A binder at this site on a bacterial putative metal-dependent hydrolase has to meet several kinds of chemistry at once. Acidic and basic side chains share the surface with histidines, leucines and aromatic rings, on both loops and helices, so covering the nonpolar parts risks taking water away from polar groups nearby. All structures here were modelled, and every effect on binding should be read as a prediction, not a measurement.

Target sequence: MSDLRYPIGKFIFDGATEKQRNQFIDDIEQAPPNLRTAVAGLSAEELDTPYRPGGWTVRQVVHHVPDSHINSYVRFKLALTEGEPTIKPYQEDRWAELGEARSAPIEVSLALLEALHKRWVLMLRSIKNEDWKRSFRHPELGLVSLEKNLALYAWHGKHHVAHITGLRTRMGW

Starting binder sequence: MSDEELEKYFTELAEEVYEEFKDKGLTLKQIFGLALFFARLTGLTVRDSKVLEKVFKRLKAER

Structure prediction before any mutation:
Amino acid sequence: MSDLRYPIGKFIFDGATEKQRNQFIDDIEQAPPNLRTAVAGLSAEELDTPYRPGGWTVRQVVHHVPDSHINSYVRFKLALTEGEPTIKPYQEDRWAELGEARSAPIEVSLALLEALHKRWVLMLRSIKNEDWKRSFRHPELGLVSLEKNLALYAWHGKHHVAHITGLRTRMGW
Amino acid sequence: MSDEELEKYFTELAEEVYEEFKDKGLTLKQIFGLALFFARLTGLTVRDSKVLEKVFKRLKAER
């Protein structure tokens, strides 16, 4: 049975070499153009179609990605400047149901994501090797190292792009 | 997905994550946190999230 929820599988992290970290940074750099390509030409009706039965619409997914990645960007800065700081998780389900997440034009979030990732990639490429072991404390996950967080968010962009491209394929769009 | 189907799905997800991570030096709280994290990556509505929280509250009480 295909699992529409995990179109590229669940995230797995087994550590990262410097070469793998560089690849993850490249993946993060490509996520905004990949997302823009994934939604290109979709009508308002198509954007308001759930990517799976009972799930978020494409529009909600597009607005979610920069919400999620802003939080991750901040967590990088906190872990780089403080000792294992505790971060406040956000309620992505409630954020996705706010008025603008349900109805705003996708271009605002596409543009936001593009600008965010340009700044984020500059930061990521400046992180020294010894600092990749720095961590933040997630109240539910425990300590999360920056290299694990990097790998997670390289995956996260691909994960949500795949939600959209998978829907397009199933619907013939 | 009905609430019943969703409860089954979240229960199975939690059990799968528990079995995968129970011997990795994580506390039970951390394992449940990981399972919640995976569930939330699927774009849950607020309604589905309430079902998720109900399931995990029950599973936590059972342990």
């Amino acid at each position: 049975m295909s699992d529409l929820r995990y179109p590229i599988g669940k995230f797995i992290f087994d550590g990262a070499t410097e070469k793998q970290r560089n690849q993850f940074i490249d993946d993060i750099e490509q996520a905004p153009p990949n997302l823009r390509t994934a939604v290109a030409g979709l009508s308002a009706e198509e954007l308001d179609t759930p990517y799976r039965p009972g799930g978020w619409t494409v529009r909600q997914v597009v607005h979610h990605v920069p919400d999620s990645h802003i939080n991750s960007y901040v967590r990088f800065k906190l872990a780089l400047t403080e000792g294992e700081p505790t971060i406040k998780p956000y309620q992505e389900d409630r954020w996705a149901e706010l008025g603008e997440a349900r109805s705003a034009p996708i271009e605002v979030s596409l543009a936001l994501l593009e600008a965010l990732h340009k700044r984020w990639v500059l930061m990521l490429r400046s992180i020294k090797n010894e600092d990749w072991k720095r961590s933040f404390r997630h109240p539910e996950l425990g300590l999360v190292s920056l290299e694990k967080n990097l790998a997670l968010y390289a995956w996260h962009g691909k994960h949500h792009v795949a939600h959209i491209t998978g829907l397009r394929t199933r619907m013939g769009w | 997905m009905s609430d019943e189907e969703l409860e089954k799905y979240f229960t199975e997800l939690a059990e799968e994550v528990y079995e995968e991570f129970k011997d990795k030096g994580l506390t039970l709280k951390q394992i449940f946190g990981l399972a919640l994290f995976f569930a939330r990556l699927t774009g849950l509505t607020v309604r589905d999230s309430k079902v998720l929280e109900k399931v995990f509250k029950r599973l936590k009480a059972e342990r």

The 63-residue minibinder met the target mainly through its second helix, the following loop and the beginning of its third helix, with further contacts from the first helix. Each step was made on the current lead, meaning the best design up to that point, and compared with it. The starting design was the first lead.

Variant R40F, assessed against the target, showed a large predicted loss in affinity. In the binder's second helix, R40 had rested against target E92 and formed a salt bridge with target E140. The variant could not be placed with confidence, but an uncharged ring cannot keep that bridge and probably made a poor neighbor for the carboxylates.

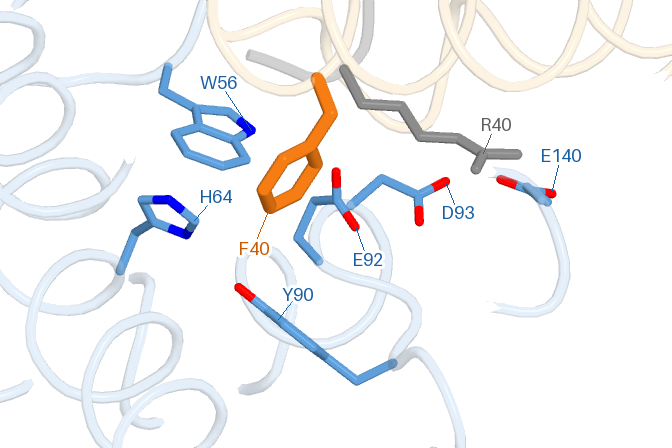
R40F laid onto the earlier design's pose near target E92, D93 and E140, with the old side chain gray, the new one orange and target residues blue. Throughout, dashed lines are the polar contacts of just the one model drawn; a bond that most other predictions lack is treated as absent in the text.

The sequence containing F37W was predicted to bind the target more loosely. Binder F37, also in the second helix, had made nonpolar contact with target L141 and L152. Tryptophan is aromatic too, but its larger ring may not have fitted against those leucines. No dependable pose was available to check this.

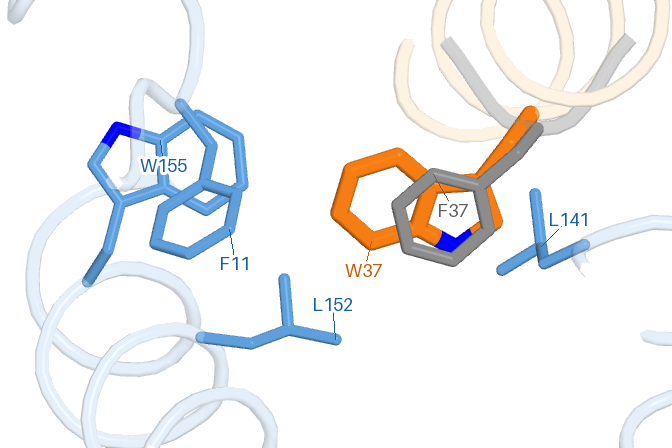
F37W with target F11, L141, L152 and W155.

The computed binding call for T42V was a loss. At the end of the second helix, binder T42 had lain against target R5 and Y6 and made backbone hydrogen bonds to target Y51 and R52. Valine has nearly the same shape with a methyl in place of the hydroxyl, so polarity may have mattered here, although the variant's placement was uncertain.

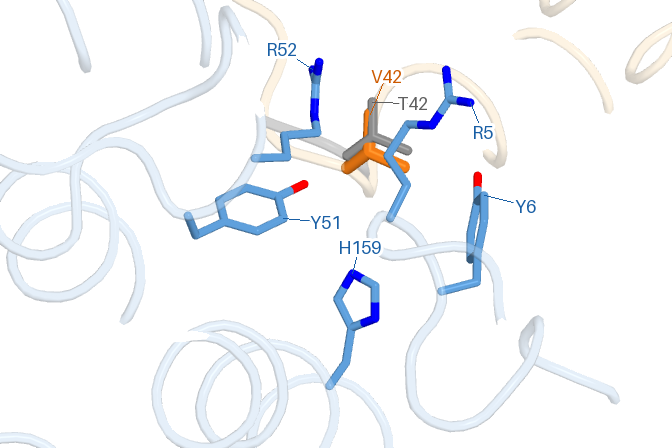
T42V with target R5, Y6, Y51 and R52.

The variant combining Q30E and R40F showed a large drop in predicted affinity. Binder Q30, in the second helix, had only grazed target E140, L141 and G142. The pair added a negative charge near target E140 while removing the arginine that bridged to it, and gave no reliable pose. Since R40F had done badly alone, the part played by Q30E remained unknown.

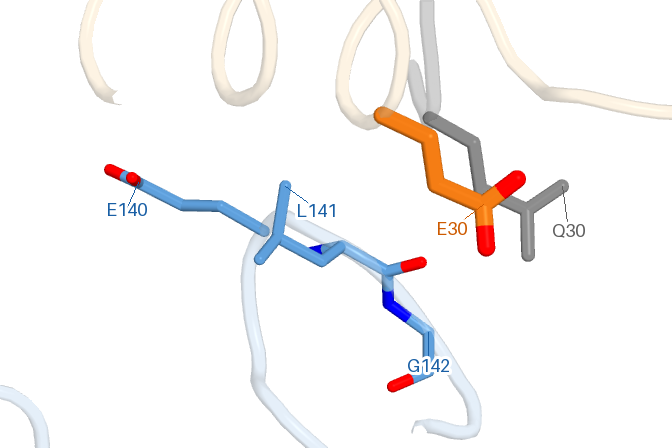
Q30E laid onto the earlier design's pose, with target E140, L141 and G142.

The sequence containing V46Y bound more loosely in the prediction. At the start of the third helix, binder V46 had nestled against target D93, R94 and E97, with a backbone hydrogen bond to E97. The new contacts were unresolved, but a bulky ring could have hindered the close approach that this bond requires.

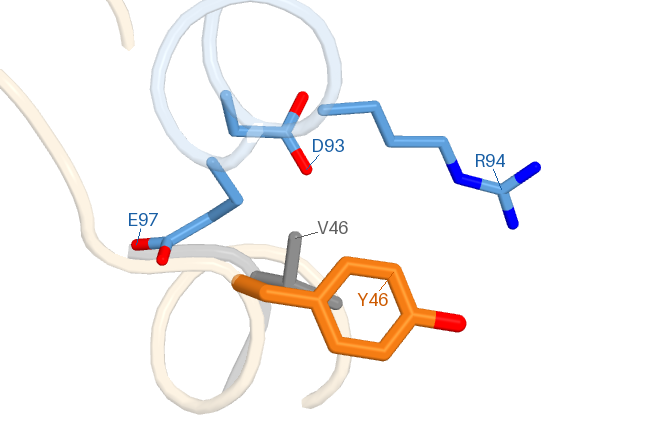
V46Y with target D93, R94 and E97.

For Y9Q together with L36H, the computed call was a large loss. Binder Y9, in the first helix, had leaned on target R5, while binder L36, in the second, had scarcely reached target E140. Losing the ring beside the arginine, or putting a weaker helix former at position 36, could each have been costly. No trustworthy pose emerged, and the substitutions could not be judged separately.

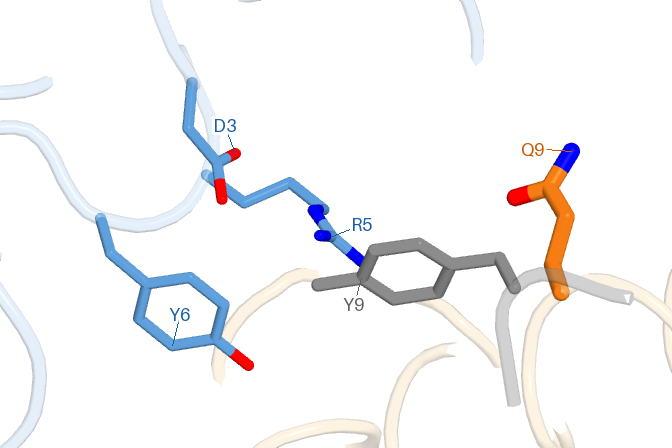
Y9Q with target D3, R5 and Y6.

Variant G43N showed a predicted loss in affinity. Binder G43 sat in the loop after the second helix and made a backbone hydrogen bond to target W56. Glycine lets a chain turn tightly and lie close to another surface, so an added side chain may have lacked room. Where the asparagine would sit was not established.

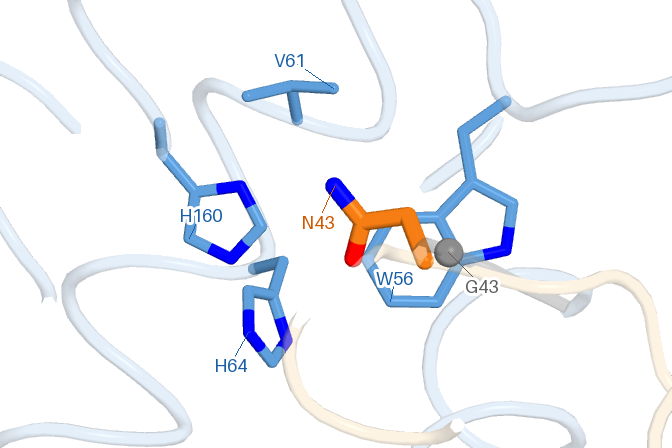
G43N laid onto the earlier design's pose, with target W56, V61, H64 and H160.

The sequence containing V46S was expected to bind more loosely. It gave no well-defined complex, but serine offers less nonpolar surface than the valine that had rested on target D93, R94 and E97. With both a larger and a smaller replacement disfavored, binder position 46 appeared to suit valine's compact, branched shape.

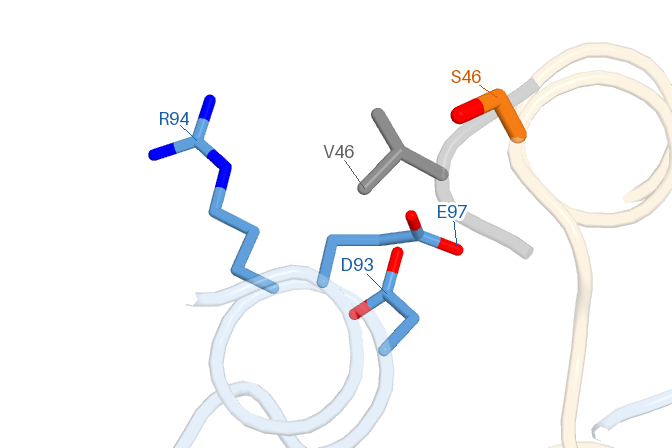
V46S with target D93, R94 and E97.

The predicted binding call for L44E was a large loss. Binder L44, in the loop, had made a backbone hydrogen bond to target W56. Glutamate could in principle make the same bond, so that contact did not explain the result. Partial burial of a charge was one possible cause, which the uncertain pose left untested.

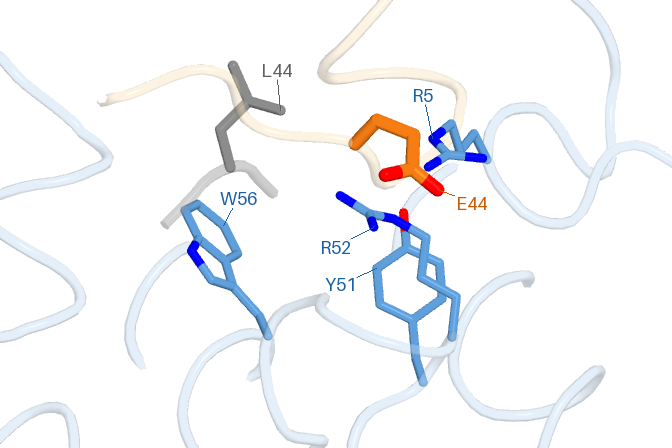
L44E laid onto the earlier design's pose, with target R5, Y51, R52 and W56.

The variant carrying T42Y and G43E showed a steep fall in computed affinity. The original binder residues had made backbone hydrogen bonds to target Y51, R52 and W56 where helix gave way to loop. Enlarging both side chains plausibly crowded this turn, though the variant could not be positioned reliably and neither substitution could be singled out.

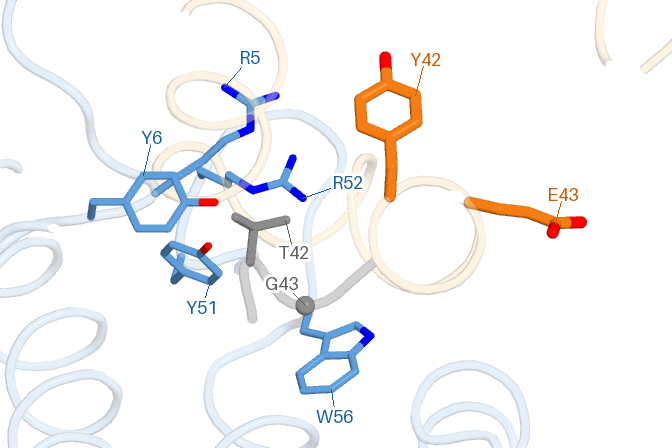
T42Y and G43E laid onto the earlier design's pose, with target R5, Y6, Y51, R52 and W56.

The sequence containing Y9F and L13I was predicted to bind more loosely. In the binder's first helix, Y9 had contacted target R5, and L13 had only brushed target Y6 and K10. Either the missing hydroxyl or isoleucine's branching next to the helical backbone might have been responsible, and there was no firm pose to inspect. The starting design remained the current lead.

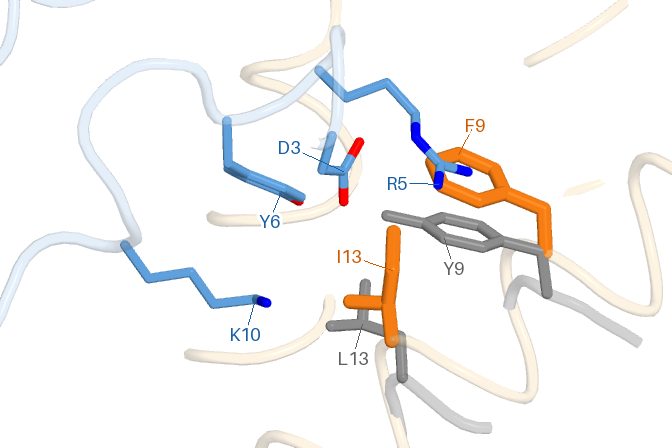
Y9F and L13I with target D3, R5, Y6 and K10.

The computed binding call for L41Q was a gain. Binder L41, in the second helix, had packed against target W155 and made a backbone hydrogen bond to target H159. Glutamine kept both interactions and also packed against H159, although binder G43 lost its backbone bond to target W56. An amide may have suited this histidine-rich patch better than a pure hydrocarbon. L41Q was carried forward into the current lead.

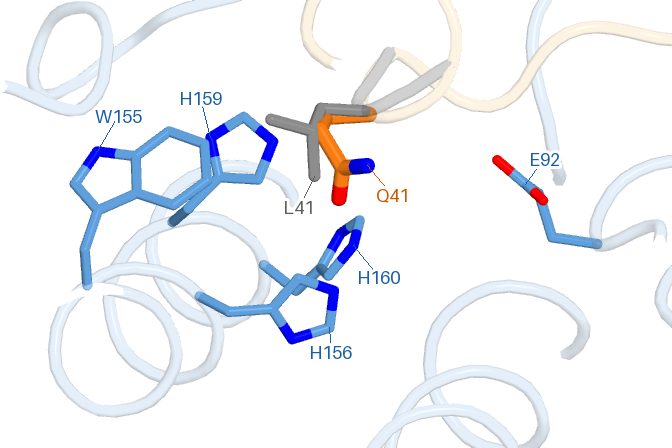
L41Q with target E92, W155, H156, H159 and H160.

Variant T42M showed a loss in predicted affinity against that lead. Methionine preserved the backbone hydrogen bonds to target Y51 and R52 and the contact with target R5, but no longer lay against target Y6. Taken with the valine result, this suggested that binder position 42 benefited from both the compactness and the hydroxyl of threonine, which was retained.

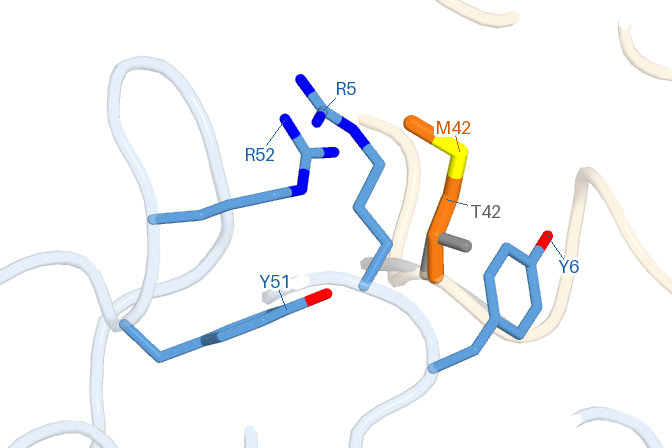
T42M with target R5, Y6, Y51 and R52.

The sequence containing L36K was predicted to bind the target more tightly. Where binder L36 had made only marginal contact with target E140, lysine formed a salt bridge. Its length and positive charge probably explained the gain, and the shorter, mostly neutral histidine tried earlier alongside Y9Q would have offered little of either. The current lead now carried L36K and L41Q.

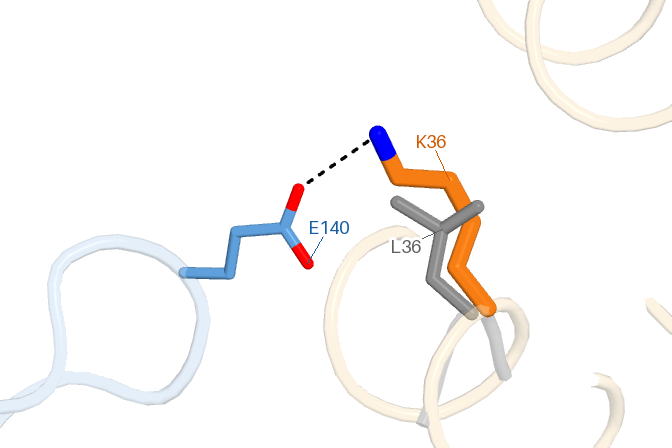
L36K with target E140.

For V46R, the modelled binding call was a loss. The new binder arginine formed a salt bridge with target D93 and still touched target R94, but this brought like charges together. The packing and backbone hydrogen bond to target E97 also disappeared. The bridge apparently could not repay those costs, and valine stayed.

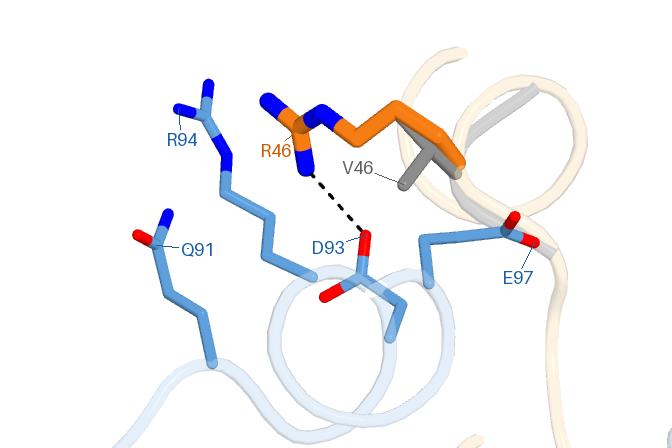
V46R with target Q91, D93, R94 and E97.

The variant combining F38Y and D48E showed a predicted gain in affinity. Binder F38, in the second helix, had packed against target Y6, K10 and F11, with a backbone hydrogen bond to Y6. Tyrosine kept that bond and the K10 contact, and exchanged the other packing for a hydrogen bond to the backbone of target F11. In the third helix, binder D48 had hardly touched target G54, whereas the longer glutamate formed a salt bridge with target R52. Elsewhere, binder Q41 stopped packing against target H159. Either new polar interaction could have helped, but neither was tested alone. Both substitutions joined the current lead.

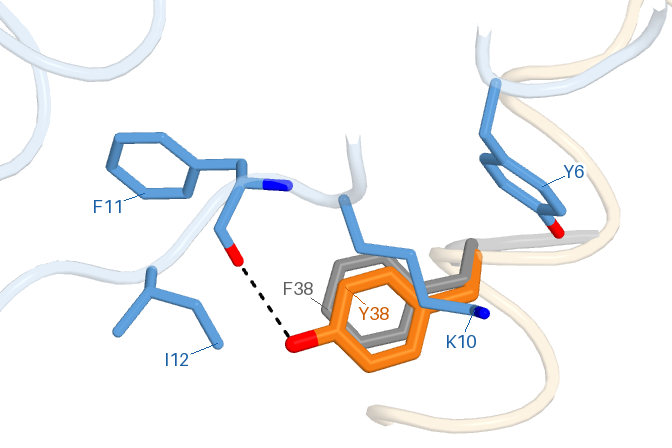
F38Y with target Y6, K10, F11 and I12.

The sequence containing A39R was predicted to bind far more loosely. Binder A39, in the second helix, had made only slight contact with target Y6. Arginine gained a hydrogen bond to that residue but placed its positive charge near target K10. Repulsion, perhaps compounded by the extra bulk, seemed to outweigh the bond, and alanine was kept.

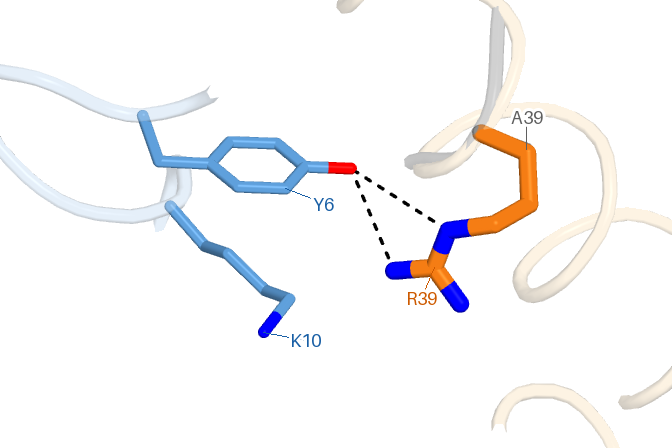
A39R with target Y6 and K10.

The computed binding call for K29E was essentially no change. Binder K29, in the second helix, had just skimmed target P139 and E140, and glutamate likewise only skimmed target E140. The position was probably too peripheral for a charge reversal to matter, and the substitution was not carried forward.

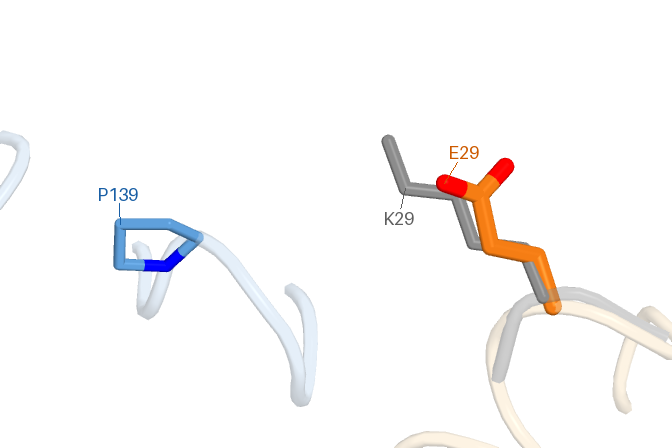
K29E with target P139.

The best design overall carried L36K, F38Y, L41Q and D48E. It ranked far above the starting design in predicted binding, and its interface was modelled with confidence.

Final binder sequence: MSDEELEKYFTELAEEVYEEFKDKGLTLKQIFGLAKFYARQTGLTVRESKVLEKVFKRLKAER

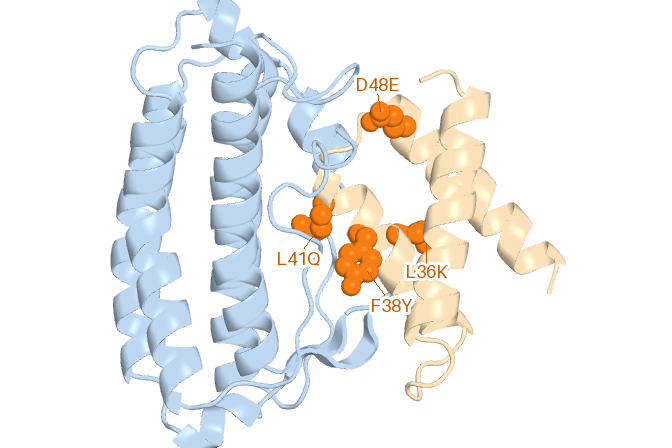
The whole final complex, with the target pale blue, the binder pale orange and side chains that differ from the start shown as orange spheres.

In this model, binder G43 again made a backbone hydrogen bond to target W56, and also to target R52. The starting salt bridge from binder E16 to target K10 was absent, and binder E53 lay near the like charge of target E140, a possible liability that went untested.

The predictions favored an interface carried by binder positions 36 to 49. On the second helix, they favored long positive side chains at 36 and 40 for target E140, phenylalanine at 37 for target L141 and L152, and glutamine at 41 beside target W155 and H159. Tyrosine at 38, bonding to the backbone of target F11, and glutamate at 48, reaching target R52, were favored as a pair. Where the binder's backbone lay close to the target, the preference was for a small polar threonine at 42, glycine at 43, leucine at 44 and a compact valine at 46. The predictions argued against extra bulk at 37, 42, 43 or 46 and against serine at 46. The single substitutions they disfavored most were an aromatic ring in place of the charge at 40, an acid at 44, and an arginine at 39 next to target K10.